# Editing a minibinder against a bacterial sigma factor

The surface covered by this binder belonged to a bacterial RNA polymerase sigma factor. It was mostly helical, with arginines and lysines interspersed among aromatic and aliphatic side chains.

Target sequence: MTVADLYEAFEEKLHRFAARLTRDPHTADDLVQETFIRAMAHLDLLGQLNDPQRSAYLHRVLKNLFVDQQLTRQREQALVERLTLETPSATCPAEEVMSPNLFERVPDRYRELLEKRYVLGMTGEEIARELGIPAATVRSRLHLAIKQLRAHKTRYL

The starting binder had 67 residues and three helices: QEYYDDLLEFFEEGKEYYKENNPEDADEIEEMFEELKELLIDNDDDFDEFDTEFFELFDLFQDFVLQ

Modelled complex:
Amino acid sequence: MTVADLYEAFEEKLHRFAARLTRDPHTADDLVQETFIRAMAHLDLLGQLNDPQRSAYLHRVLKNLFVDQQLTRQREQALVERLTLETPSATCPAEEVMSPNLFERVPDRYRELLEKRYVLGMTGEEIARELGIPAATVRSRLHLAIKQLRAHKTRYL
Amino acid sequence: QEYYDDLLEFFEEGKEYYKENNPEDADEIEEMFEELKELLIDNDDDFDEFDTEFFELFDLFQDFVLQ
């Protein structure tokens, strides 16, 4: 398998995906090009995958490149905010967001996961090992739990 | 609206692949797909639609597909 084969098969879909993420055609072009450059280091792996798996791999590479750009900006902004908000951190809503009262309006099964993840600081993989379920299931259920917190917040707050 | 179809098509292909290979977990990938669809439809007004929640769900979805 060659990078030309991957490019011909996936470039159009990757570009539409990147254009949606960035809303800037020049940034989208750059991300797509970098994605295929990164894929050249992994052609043996990609050759062993099927097309849905290749698509998933390439979209993840592109998404990670985009997130790295966003994360760099967010880290710089968050550092500035922490340095300027050091006194207000005593009134920081982070503990309020993670207070046990926030969890009382979600089903008990989600409450346990939220407490393990956000109060006890466990990783999804640690929670998965403890509960005997796949890590991907833990992450999906945590996502659904957060969605229910937002729905209850809107409805009752 | 039409650009959501392109993104959803990508996720749907991954969902169907995963269901064919892991029918016992089909409910989880279906729920993740519906959540991705909701995020894309409900958050088309600003750039916030691609926050931490979306990227976490993206990674969860891709973890299933690449398993």
């Amino acid at each position: 398998m060659t990078v030309a084969d991957l490019y011909e098969a996936f470039e159009e879909k990757l570009h539409r995906f990147a254009a949606r993420l960035t809303r800037d055609p020049h940034t989208a072009d750059d991300l797509v090009q970098e994605t295929f450059i990164r894929a050249m280091a992994h052609l043996d792996l990609l050759g062993q995958l099927n097309d849905p798996q290749r698509s998933a791999y390439l979209h993840r590479v592109l998404k990670n490149l985009f997130v790295d750009q966003q994360l760099t900006r967010q880290r710089e902004q968050a550092l500035v905010e922490r340095l300027t908000l050091e006194t207000p951190s005593a009134t920081c809503p982070a503990e309020e967001v993670m207070s046990p009262n926030l969890f009382e309006r979600v089903p008990d099964r989600y409450r346990e996961l939220l407490e393990k993840r956000y109060v006890l600081g466990m990783t999804g993989e640690e929670i998965a090992r403890e509960l005997g379920i796949p890590a991907a299931t833990v992450r999906s259920r945590l996502h659904l739990a957060i969605k229910q917190l937002r729905a209850h917040k809107t409805r009752y707050l | 609206q039409e650009y959501y179809d392109d993104l959803l098509e990508f996720f749907e292909e991954g969902k169907e692949y995963y269901k064919e290979n892991n029918p016992e977990d089909a409910d989880e990938i279906e729920e993740m797909f519906e959540e991705l669809k909701e995020l894309l439809i409900d958050n088309d007004d600003d750039f916030d639609e691609f926050d931490t929640e979306f990227f976490e769900l993206f990674d969860l979805f891709q973890d299933f597909v690449l398993q």

All structures and binding outcomes here were computed, and none was checked by experiment. At each step, a script edited the best design so far, called the parent.

## Step 1: p.Asp63Ala

Asp63, in binder helix 3, formed salt bridges with the target's Arg60 and Arg139. The edit gave a worse predicted binder, with no reliable pose. Alanine has no charge to offer those arginines, which probably explained the decline.

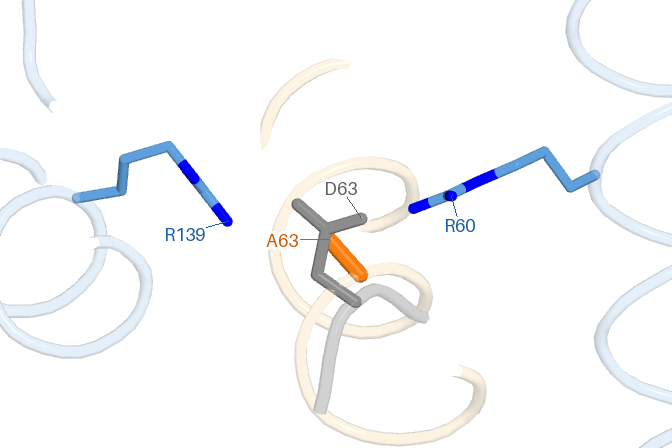
p.Asp63Ala laid onto the parent's pose near target Arg60 and Arg139, with the old side chain gray, the new one orange and target residues blue. Here and below, any dashes link polar atoms that lie close in one sampled model; the text follows the consensus of the predictions, so the two can differ.

## Step 2: p.Asp63Trp

The same arginine-bridging aspartate became tryptophan. This weakened predicted binding and left the pose uncertain. An aromatic ring can stack against arginine, but here it apparently could not replace a negative charge.

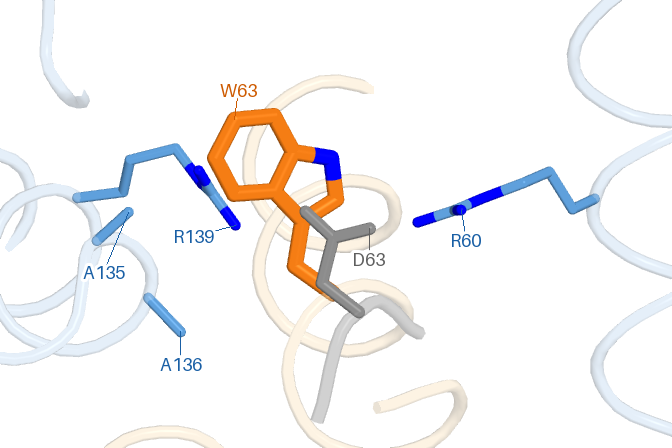
p.Asp63Trp laid onto the parent's pose near target Arg60 and Arg139.

## Step 3: p.Phe58Ala and p.Leu60Glu

In binder helix 3, Phe58 lay against the target's Phe17, His59, Arg60 and Lys63, while Leu60 touched its Arg139. The variant was predicted to bind less tightly than the parent and could not be placed confidently. Both edits removed hydrophobic surface, so either might have been responsible.

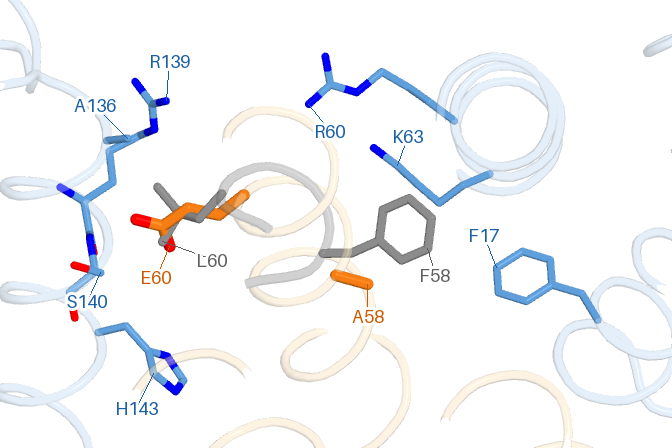
p.Phe58Ala and p.Leu60Glu laid onto the parent's pose near target Phe17, Arg60, Lys63 and Arg139.

## Step 4: p.Phe10Trp and p.Leu60Met

Phe10, in binder helix 1, rested on the target's Ala56 and His59, and binder Leu60 on its Arg139. Predicted affinity decreased, and no dependable pose emerged. Both replacements were hydrophobic, hinting that shape mattered, though their effects could not be separated.

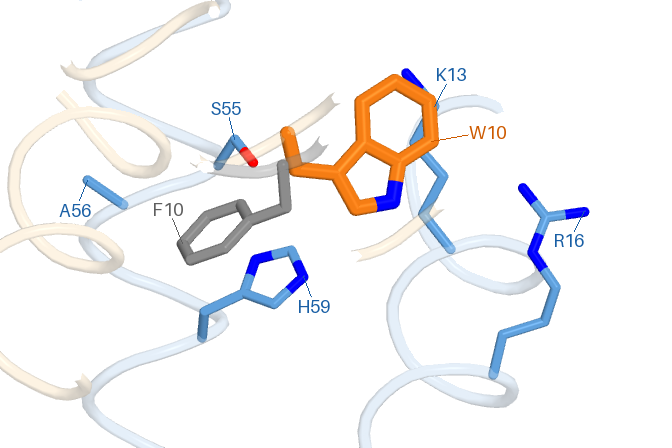
p.Phe10Trp laid onto the parent's pose near target Ala56 and His59.

## Step 5: p.Phe55Leu and p.Asp63His

In binder helix 3, Phe55 covered the target's Lys63, Phe66 and Val67, and Asp63 paired with its Arg60 and Arg139. Predicted binding was down against the parent, with the pose unresolved. Losing the aspartate's charge could have sufficed, so the smaller leucine's effect remained unknown.

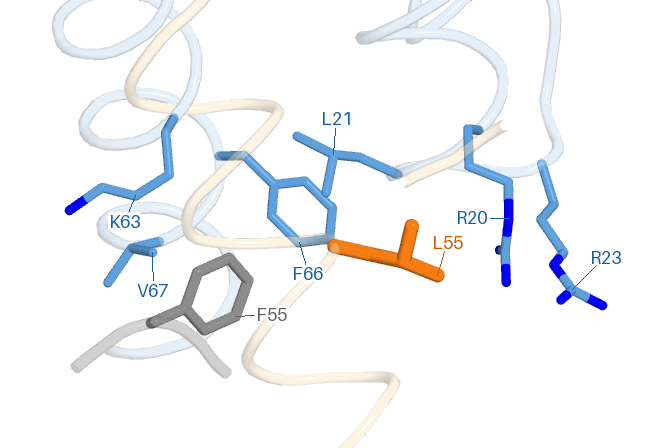
p.Phe55Leu laid onto the parent's pose near target Lys63, Phe66 and Val67.

## Step 6: p.Leu60Trp

Binder Leu60, against target Arg139, was now edited alone. Introducing tryptophan brought a decline in predicted binding and no trustworthy pose. The large, rigid ring may not have fitted the space leucine occupied.

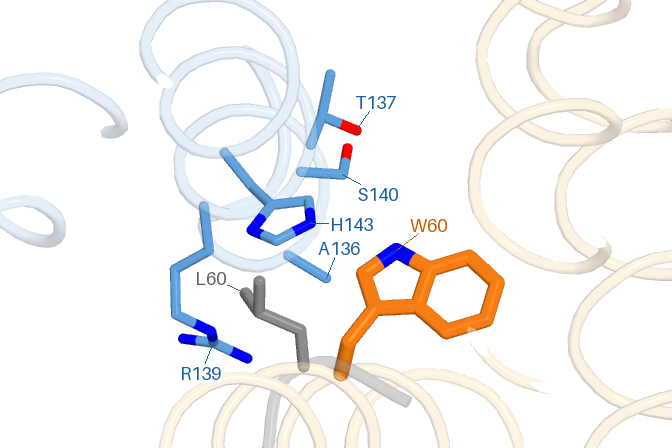
p.Leu60Trp near target Arg139 and His143.

## Step 7: p.Leu60Val

The binder leucine beside target Arg139 was shortened to valine. The result was a worse predicted binder, again without a clear placement. With both larger and smaller side chains faring poorly, the site seemed to favor leucine's reach and shape.

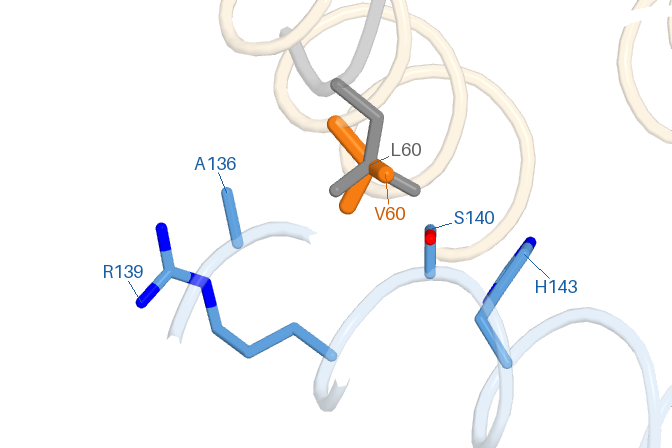
p.Leu60Val near target Arg139 and His143.

## Step 8: p.Asp6Asn and p.Glu49Lys

Asp6, in binder helix 1, made a salt bridge with target Arg16, and Glu49, in a binder loop, made one with target Arg20. Together the edits weakened predicted binding, and the pose was uncertain. Neutralizing one acid and reversing the other's charge probably suited these arginines poorly, but neither edit was isolated.

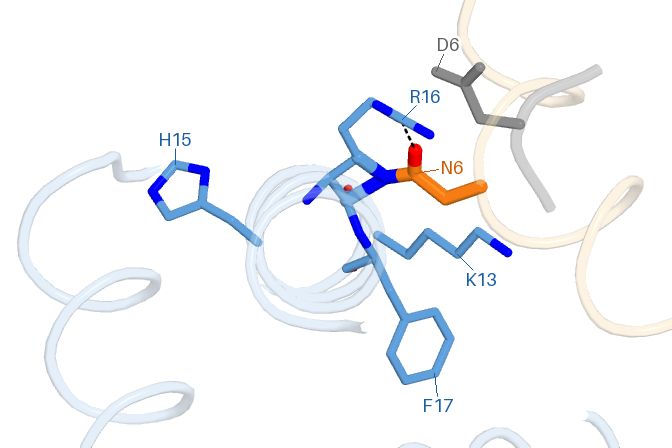
p.Asp6Asn near target Lys13 and Arg16.

## Step 9: p.Tyr17Trp

Tyr17, in binder helix 1, lay against the target's Asn50, Pro52 and Gln53, hydrogen-bonding to Asn50 and Gln53. The variant was predicted to bind far more tightly and became the parent.

Tryptophan touched the same residues without those hydrogen bonds, suggesting that a broad ring mattered more here than a hydroxyl. The pose also shifted, so the gain may not have been purely local. Binder Phe10 reached target Ser55, and binder Glu28 and Glu31 engaged target His143, while binder Gln62 lost its hydrogen bond to the target's Ala56 backbone.

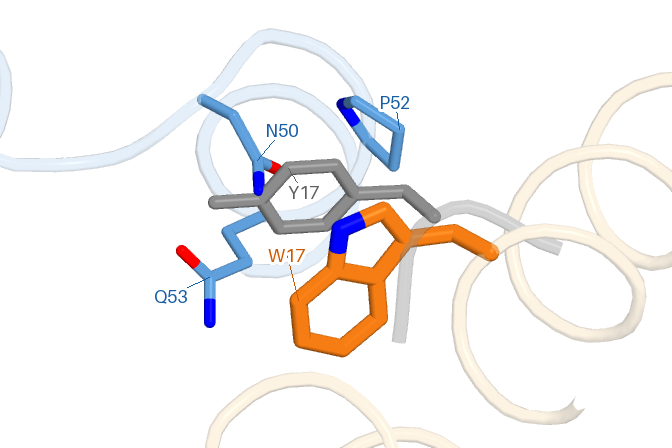
p.Tyr17Trp near target Asn50, Pro52 and Gln53.

## Step 10: p.Leu7Met

Leu7, in binder helix 1, touched target Phe17. Predicted affinity increased, and the edit was carried forward. Methionine kept that contact, and its flexible chain may have fitted the ring better. Nearby, binder Tyr3 also reached target Phe17, and binder Glu9 replaced Glu13 in the salt bridge to target Lys13.

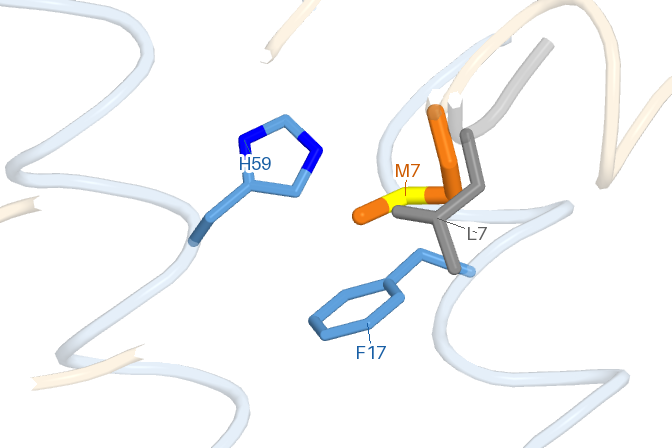
p.Leu7Met near target Phe17 and His59.

## Step 11: p.Tyr18Trp

Tyr18, in binder helix 1, only grazed target Arg139. Predicted binding was sharply down against the parent, and no reliable pose remained. So slight a contact did not explain the drop, though the bulkier ring may have disturbed the binder's own packing.

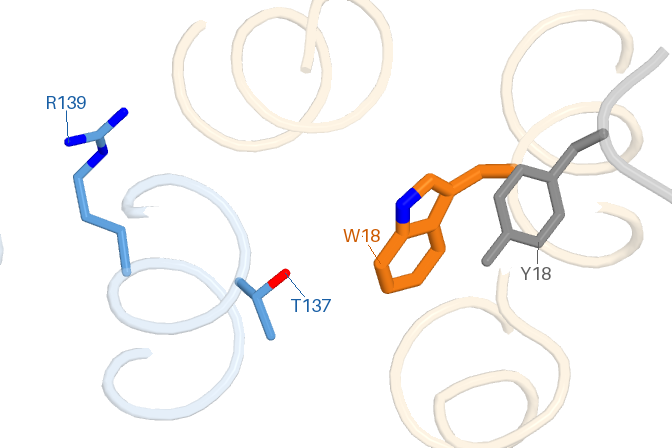
p.Tyr18Trp near target Thr137 and Arg139.

## Step 12: p.Glu2Gly

Glu2, at the start of binder helix 1, leaned on target Arg16 and formed a salt bridge with it. Introducing glycine produced essentially no shift in predicted binding, and the parent was retained. Glycine hardly reached the arginine, so this salt bridge seemed dispensable, perhaps because helix ends are often mobile and exposed.

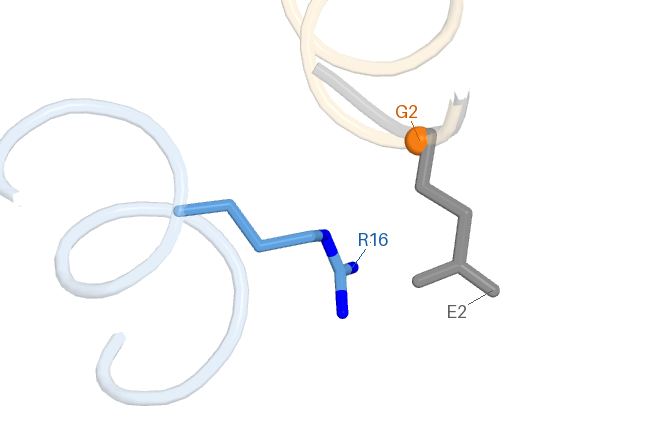
p.Glu2Gly near target Arg16.

## Step 13: p.Glu53Tyr

Glu53, in binder helix 3, touched the target's Arg150 and Lys153, with a salt bridge to Arg150. The edit gave a worse predicted binder. Tyrosine settled against target Ile146 and Arg150, but this packing apparently did not repay the lost charge pair. Binder Asp45 also lost a backbone hydrogen bond with target Arg20.

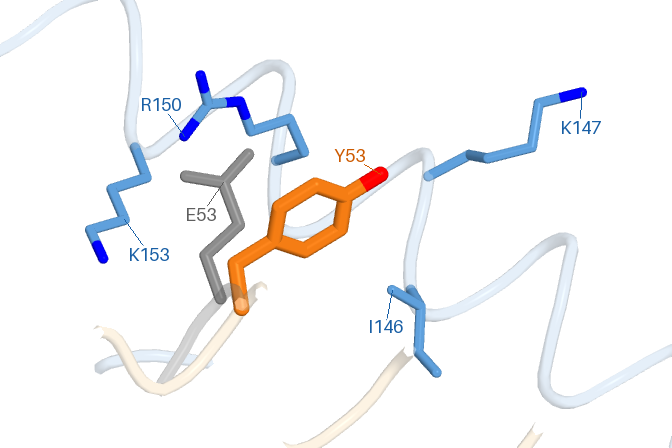
p.Glu53Tyr near target Ile146, Arg150 and Lys153.

## Step 14: p.Asp59Leu

Asp59, in binder helix 3, made a backbone hydrogen bond with target Arg60 and a salt bridge with target Lys63. The edit greatly weakened predicted binding and left no convincing pose. Leucine probably left these basic side chains without a nearby countercharge.

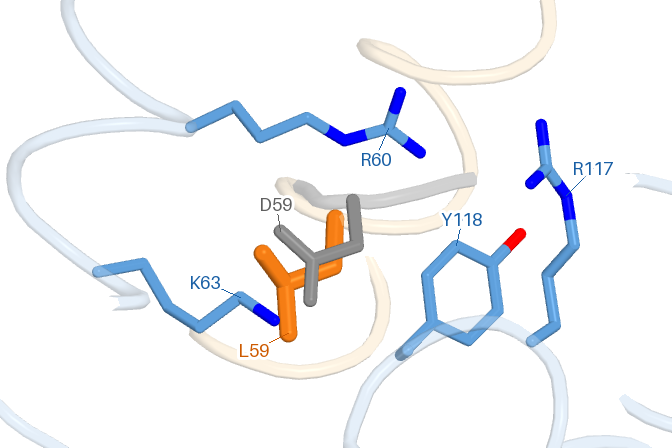
p.Asp59Leu near target Arg60, Lys63 and Tyr118.

## Step 15: p.Leu60Ser

In the current parent, binder Leu60 nestled among the target's Arg139, Leu142, His143 and Ile146. The serine variant was predicted to bind far less tightly. Serine only brushed target Ala136 and Ser140, and the pose shifted, rearranging the contacts of binder helix 1. A small polar side chain presumably could not fill the site that leucine fitted.

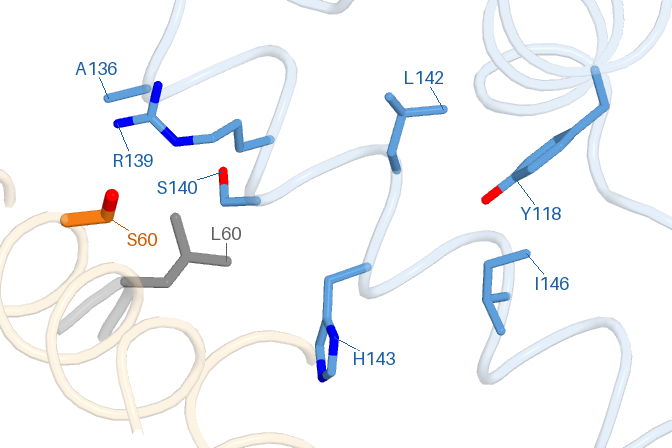
p.Leu60Ser near target Arg139, Leu142, His143 and Ile146.

## Step 16: p.Asp59Asn

Binder Asp59, partner of target Arg60 and Lys63, became its neutral amide counterpart. Predicted affinity decreased steeply. Asparagine kept the backbone hydrogen bond with Arg60 and touched target Tyr118, but offered Lys63 a hydrogen bond in place of the salt bridge. Because the shape hardly changed, this result and step 14 pointed to the charge itself.

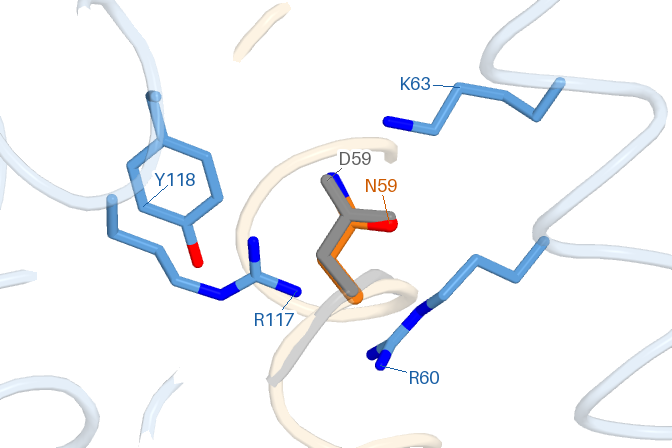
p.Asp59Asn near target Arg60, Lys63 and Tyr118.

## Step 17: p.Phe47Gly and p.Gln62Ile

Phe47, in a binder loop, lay on the target's Arg20, Leu21 and Phe66, while Gln62, in binder helix 3, touched its Ala56 and Arg60. Predicted binding was up against the parent, and both edits were kept.

Glycine only skimmed target Arg23, whereas isoleucine preserved glutamine's contacts. Elsewhere, binder Glu28 and Glu31 gained packing against target His143 and Lys147, respectively. Isoleucine may have suited the nonpolar Ala56, or glycine may have relaxed the loop, but neither could be credited alone.

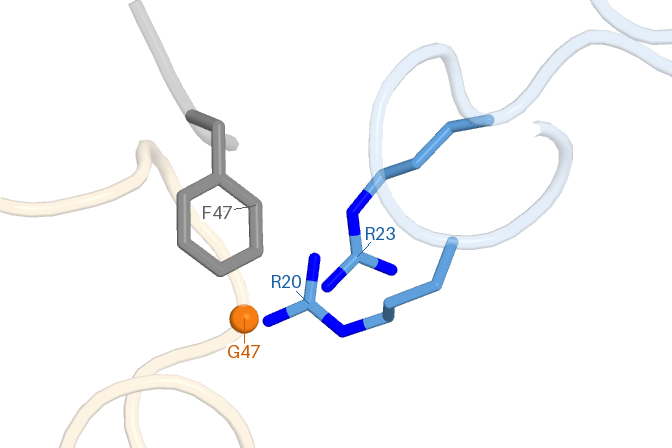
p.Phe47Gly near target Arg20 and Arg23, with the old binder laid onto the new pose.

## Step 18: p.Glu2Gly

Binder Glu2 now touched target Arg16 without a salt bridge. The edit gave no real change in predicted binding and was not kept. Glycine made little contact, while binder Tyr3 moved from target Phe17 to Arg16, perhaps compensating.

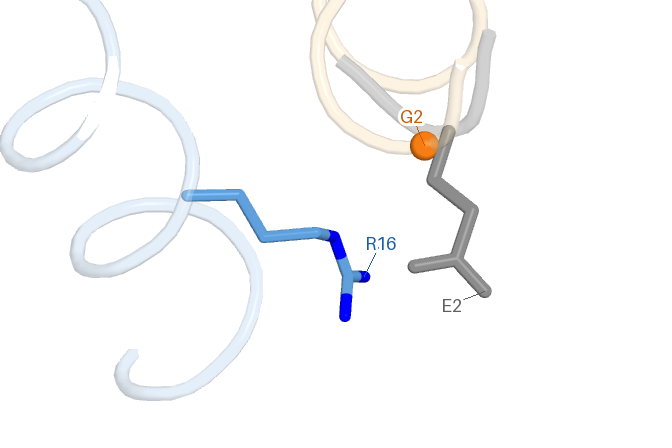
p.Glu2Gly near target Arg16.

## What this target wanted

The best design came from step 17 and carried p.Leu7Met, p.Tyr17Trp, p.Phe47Gly and p.Gln62Ile. It was predicted to bind far better than the start, with a confidently modelled interface.

Its sequence: QEYYDDMLEFFEEGKEWYKENNPEDADEIEEMFEELKELLIDNDDDGDEFDTEFFELFDLFIDFVLQ

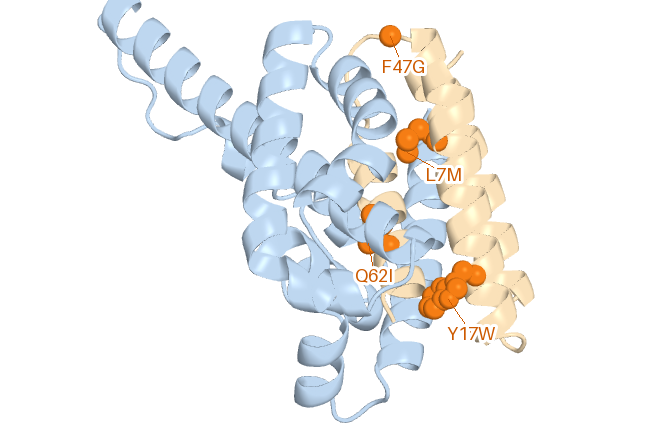
The whole final complex, with the target pale blue, the binder pale orange and side chains differing from the start as orange spheres.

The predictions favored acids on binder helix 3 facing the target's basic residues: Glu53 at Arg150, Asp59 at Arg60 and Lys63, and Asp63 at Arg60 and, in the best design, Arg117. Among these acids, they favored binder Leu60 against target Arg139, Leu142, His143 and Ile146. On binder helix 1, they preferred Trp17 over target Asn50, Pro52 and Gln53, and Met7 against target Phe17.

Binder Phe10, Phe55 and Phe58 supplied aromatic packing, but were only edited alongside other positions, so their individual importance remained uncertain. Gly47 and Ile62 were likewise supported only as a pair, and binder Glu2 appeared dispensable. The predictions argued against neutralizing the acids at binder positions 53, 59 and 63, making Leu60 larger, smaller or polar, or enlarging Tyr18 to tryptophan.